User: The target is a bacterial proteasome beta subunit, possibly just one domain of it, and the binder is a 63-residue minibinder.

Target sequence: MTLAVAIKAVDAIVVAADSRGTIGDPRGLTAVNDTQRKLFQFGNCGLAIAGASEMALAIIDEFGRQGLNQPQDVDAAVAAFAQAAIWSDNWYRGIPTAQRPGALFILGGYRTVGGQSVPLVFLLNSNTAFAPQLANAYPMMAGVPQYAVYLSHRYYDPSMSGDNAAALAEYVISETASQDPKVGGPVKIAKVTPQGYQELTDAQVKALQRRNQTLNKKLKTFFTK

Starting binder: MEEMTRATFAYRVARGLPGSEADYEAMIRYAEENGLPYLAQAIKNRLRERRRLKRFFRRFFRR

What is the site like?

Reply: It spans a helical region, including target E54, D61, R65 and W91, and strands carrying I23, L29 and A31. All structures and outcomes here are computed, not measured in a lab. Each candidate is compared with the parent, the best design so far.

User: Does L53Y render the binder less effective at binding the target?

Reply: No, it is predicted to be about equally effective. Binder L53, in helix 3, rests against target L29 and A31, and the larger tyrosine finds only the same partners. The parent stays.

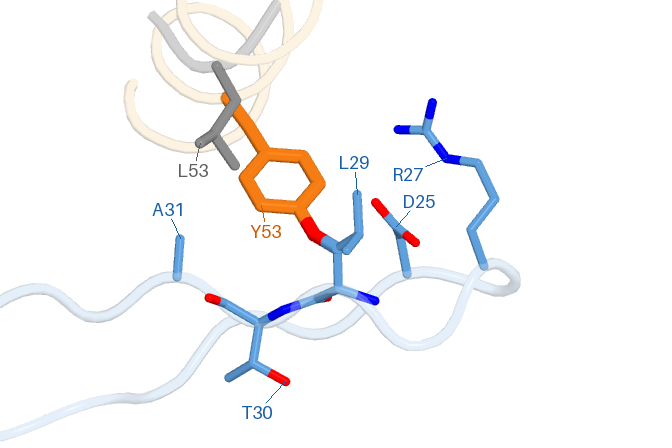
L53Y is shown with the old side chain in gray, the new one in orange, and target residues including L29 and A31 in blue. Here and below, any dashes link polar atoms that lie close in one sampled model; the text goes by what most predictions agree on, which may be fewer bonds.

User: Sort A7G with R50K into one of three bins: stronger binder, weaker binder, or no change.

Reply: Essentially no predicted change. Position 7 in helix 1 has no lasting target contact either way. In helix 3, lysine gives up R50's contact with target D25. Binder F57 picks up D25, and F56 replaces L53 against target L29, so the shifts may cancel. Neither substitution is kept.

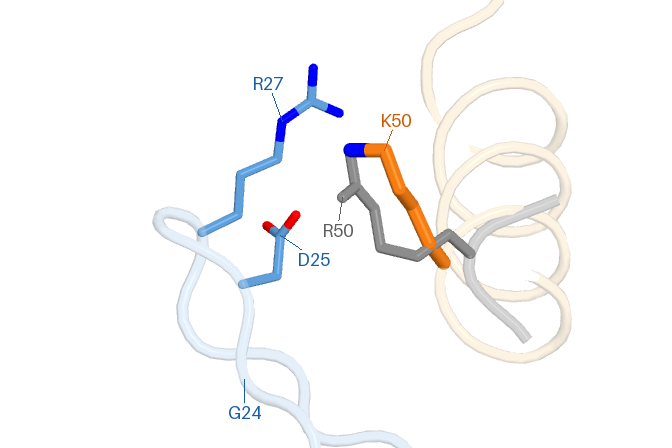
R50K is shown beside target G24, D25 and R27.

User: Real talk, is V13I with R50F bad news for binding?

Reply: No, the prediction is roughly neutral. In the parent, V13 in helix 1 touches target E54, and R50 touches target D25. The candidate's placement is uncertain, so contacts cannot explain the tie. The parent stands.

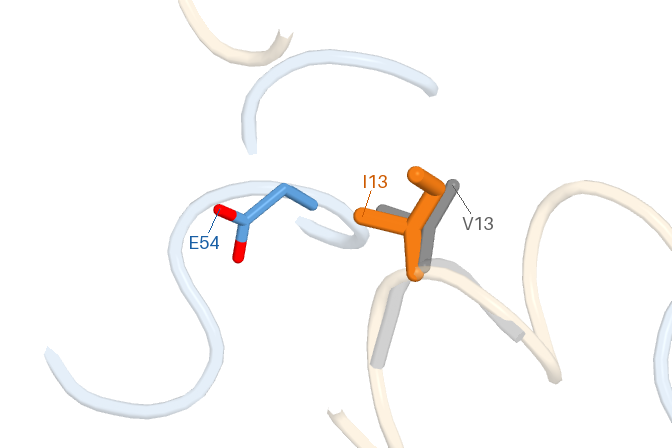
V13I is shown beside target E54.

User: If Y38P and A42D go into the binder, is the complex more or less stable?

Reply: Less stable, as modelled, so both are dropped. Binder Y38, early in helix 3, lies against target R37, F40, L57, I60 and D61, and its backbone hydrogen-bonds to D61. Binder A42 just grazes target L57. The candidate has no reliable placement; losing the ring or putting a charge beside leucine could each hurt.

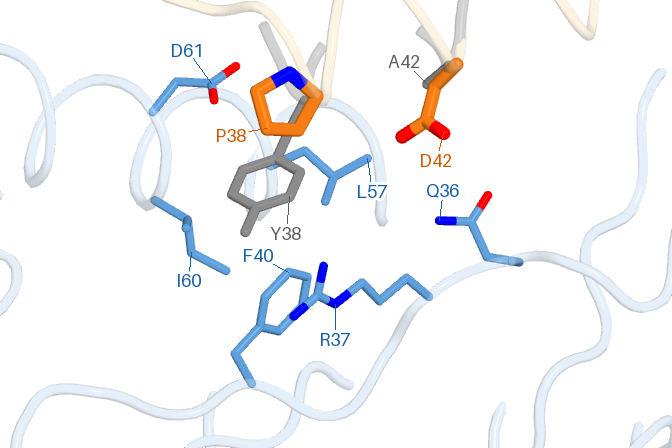
Y38P and A42D are laid onto the parent's pose near target R37, F40, L57, I60 and D61.

User: Is L36F a gain-of-affinity substitution?

Reply: Yes, predicted affinity improves greatly. Binder L36, in the loop before helix 3, touches target D61 and R65. Phenylalanine keeps both and reaches target W91, suggesting that its broad ring fills the space better. Elsewhere, binder R15 gains target I95, while A14 loses target P101 and L53 loses target L29. This candidate becomes the parent.

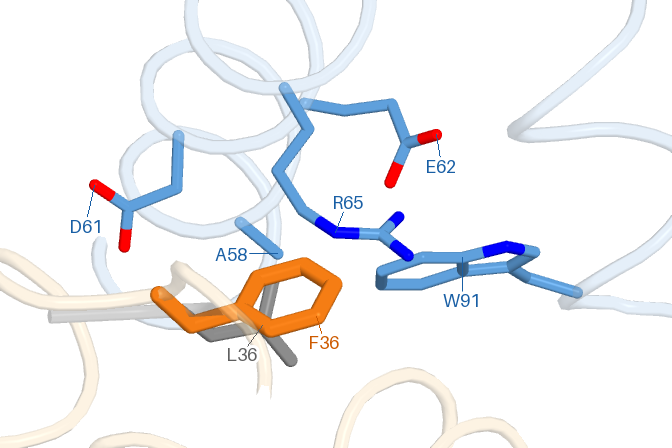
L36F is shown among target A58, D61, R65 and W91.

User: Does L17R make the binder less effective?

Reply: Yes, it is predicted to bind less well. Binder L17, in a loop, leans on target E54, whereas arginine finds no steady partner despite its opposite charge. Binder V13 also loses target M55 and W91, and R15 loses target I95, although A14 regains target P101. Helix 1 may sit less snugly. Leucine stays.

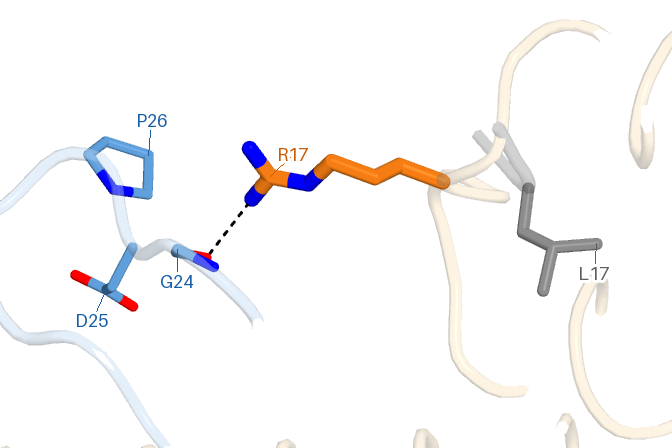
L17R is shown near target G24, D25 and P26, with the parent laid onto the candidate's pose.

User: Which bin takes T8E with E49L: stronger, weaker, or no change?

Reply: Stronger, by prediction. Position 8 in helix 1 has no steady target contact before or after. In helix 3, E49 touches only target I23, while leucine also reaches A31, V32 and N33, plausibly suiting this largely nonpolar patch better than a carboxylate. Binder R52 gains a hydrogen bond to the target V32 backbone, and L53 settles against target I23 and A31, though V13 and F36 lose target W91. The contacts point to E49L, but neither substitution is tested alone. Both carry forward.

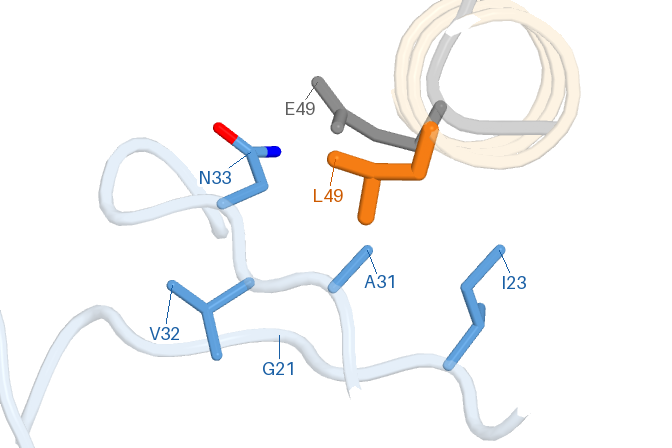
E49L is shown with target I23, A31, V32 and N33.

User: Is Y38P on its own bad news for binding?

Reply: Yes, predicted binding suffers badly, and the parent stays. The candidate cannot be placed with confidence. Proline lacks both the aromatic ring that covers target R37, F40, L57 and I60 and the backbone NH that could bond to target D61, so either loss may contribute.

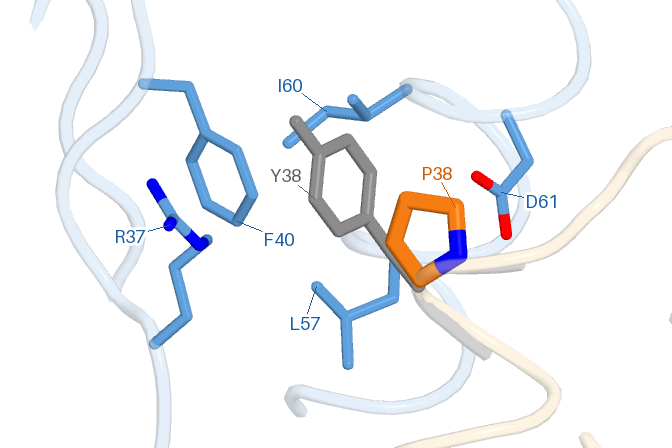
Y38P is laid onto the parent's pose beside target R37, F40, L57, I60 and D61.

User: With R50K alone, is the complex more or less stable?

Reply: About equally stable in the prediction. Arginine and lysine both touch target I23, so either long, positive side chain seems adequate. Target W91 gains binder V13 and F36 as neighbors and loses A14. The parent keeps R50.

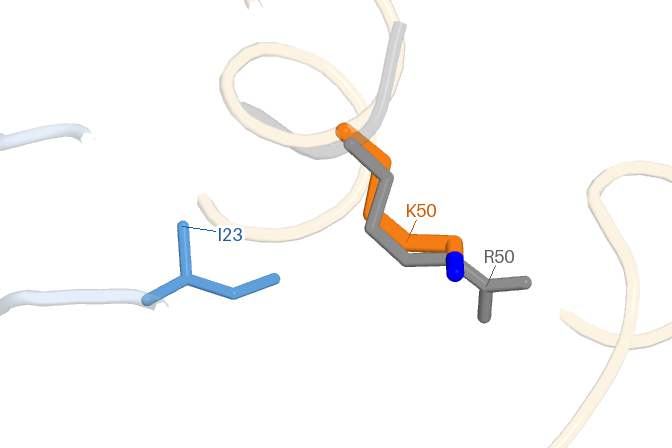
R50K is shown next to target I23.

User: Does A42P bring a gain of affinity?

Reply: No, it sharply reduces predicted affinity and is dropped. Proline sits against target L57 more fully than alanine does, and binder L53 gains target L29. However, binder P37 loses target D61, and L49 loses target V32 and N33. A proline inside helix 3 probably distorts it, disturbing contacts on both sides.

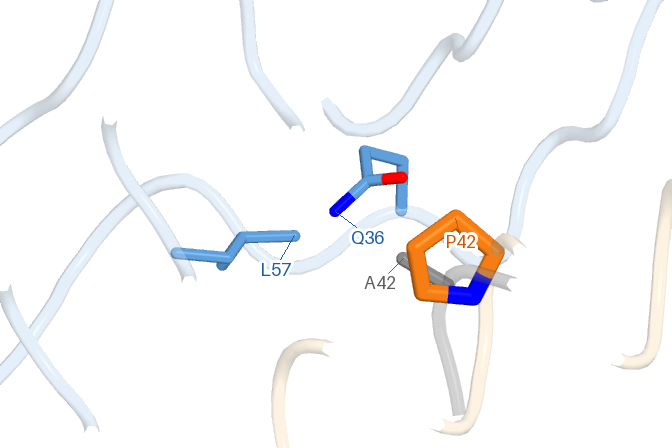
A42P is shown with target Q36 and L57.

User: Do R15F, A40K and F57V together render the binder less effective?

Reply: No, it is expected to be more effective. In helix 1, R15 touches target I95 and hydrogen-bonds to Q99; phenylalanine trades that bond for packing against I95, Q99 and P101, a patch that may favor a nonpolar ring. In helix 3, position 40 still has no steady partner, and V57 only brushes target D25, R27 and L29, where F57 rests.

Binder R6 gains a hydrogen bond to the target W91 backbone and now lies near the like charge of target R93 instead of R65. Binder A10 gains target Y92, while A14 loses W91 and N34 loses its backbone bond to R65. No single substitution can take the credit, and all three enter the parent.

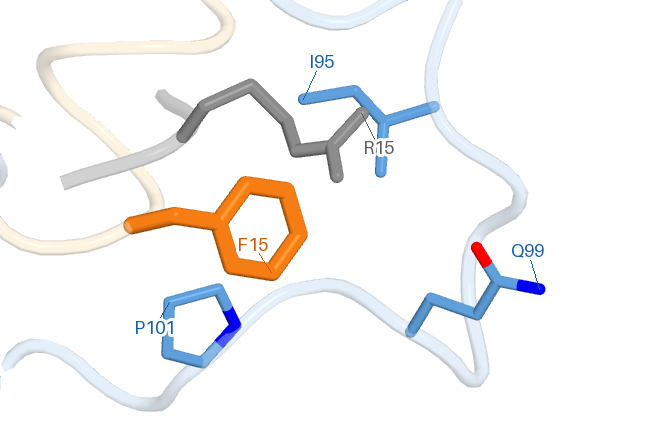
R15F is shown against target I95, Q99 and P101.

User: Sort the combination F36V, P37Y and V57Q: stronger, weaker, or no change.

Reply: A much weaker binder, as computed, so none is kept. The parent's F36 nestles among target A58, D61, R65, W87 and W91, its P37 meets D61 at the start of helix 3, and its V57 hardly reaches the target. The candidate's pose is unreliable. Shrinking F36 is a plausible cause, but is not isolated here.

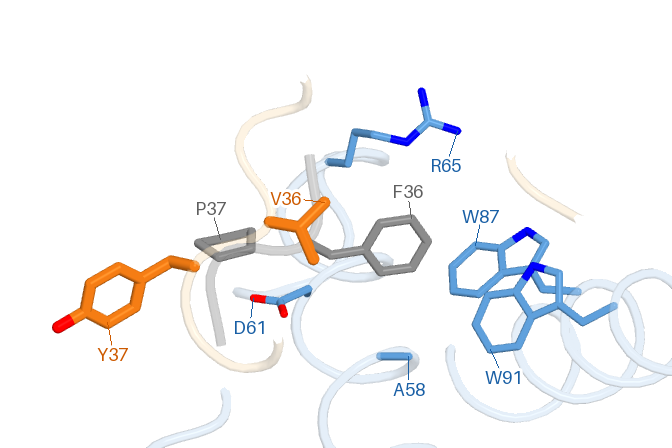
F36V and P37Y are shown near target D61, R65, W87 and W91.

User: Frankly, is Y38S with R63D bad news?

Reply: Yes, modelled binding suffers greatly. Serine keeps the backbone bond to target D61, adds another hydrogen bond to it and touches L57, but loses tyrosine's packing against R37, F40, I60 and D61. Binder V13 and A14 also lose target M55, and F15 loses target P101. Position 63, at the binder's end, has no steady partner either way. The missing ring is therefore the likelier cause, though the charge reversal could contribute. Both are dropped.

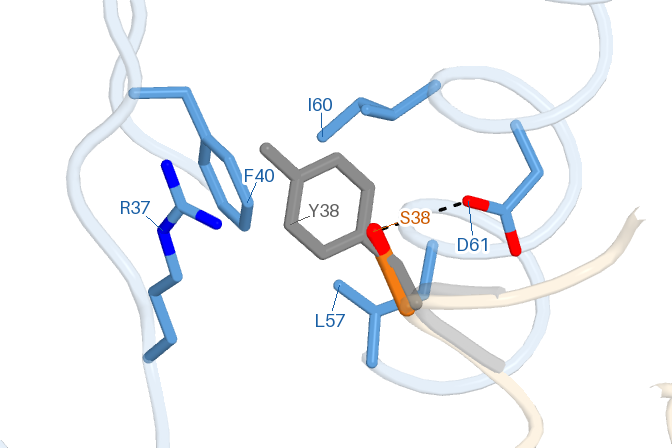
Y38S is shown among target R37, F40, L57, I60 and D61.

User: If F36L and F61I go in, is the complex more or less stable?

Reply: Far less stable, by prediction. Leucine retains target D61 and R65 but loses A58, W87 and W91. Late in helix 3, F61 lies on target R27 and L29, whereas isoleucine merely skims R27. Binder V13 and A14 lose target M55, although N34 regains its bond to target R65 and R6 moves away from target R93. The result fits the earlier L36F gain, but F61I may share the blame. The parent stays.

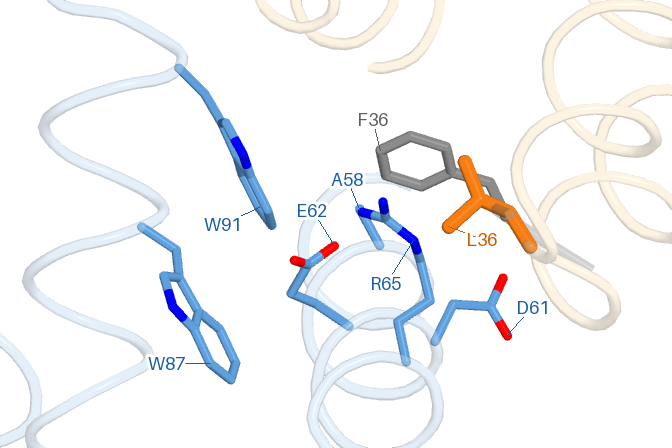
F36L is shown with target A58, D61, R65, W87 and W91.

User: Is F36R a gain-of-affinity substitution?

Reply: No, predicted affinity falls steeply, and F36 stays. No dependable pose emerges to compare with phenylalanine's contacts. Although target D61 is nearby, a flexible, positive side chain probably fits poorly beside target R65 and fails to reproduce the ring's packing against W87 and W91.

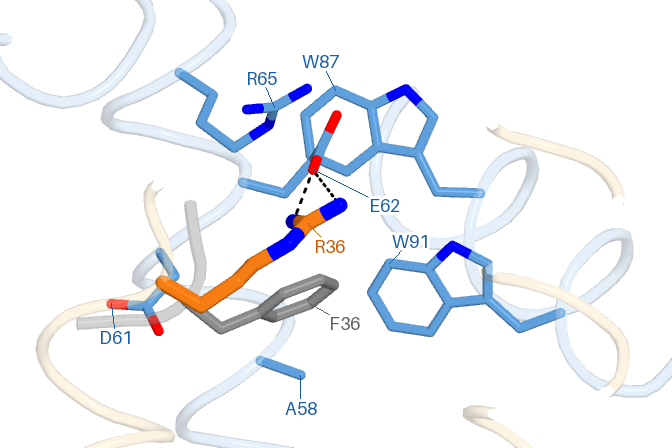
F36R is shown beside target D61, E62, R65, W87 and W91.

User: Which design comes out best, and what does this target want?

Reply: The current parent, carrying T8E, R15F, L36F, A40K, E49L and F57V, is predicted to bind far better than the start, with a confidently modelled interface.

Final binder: MEEMTRAEFAYRVAFGLPGSEADYEAMIRYAEENGFPYLKQAIKNRLRLRRRLKRFVRRFFRR

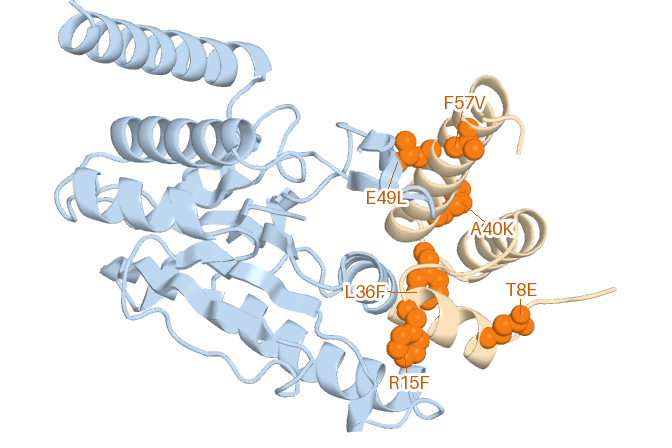
The whole complex is shown with the target in pale blue, the binder in pale orange, and side chains that differ from the start as orange spheres.

The predictions favor two aromatic anchors around target D61. Binder position 36 prefers phenylalanine, which reaches target W87 and W91, over leucine or arginine. Position 38 favors tyrosine against target R37, F40 and I60, with a backbone able to bond to D61.

Around these, they favor leucine at binder position 17 against target E54. Leucine at 49 on the target's I23 and A31 patch, and phenylalanine at 15 on target I95 and P101, also look useful, though both arrive with other substitutions. Binder R46 forms a salt bridge with target E54, but its importance is untested.

Lysine at 50 and tyrosine at 53 are tolerated without predicted benefit. The predictions argue against proline at 38 or 42, arginine at 17 or 36, and smaller side chains at either aromatic anchor.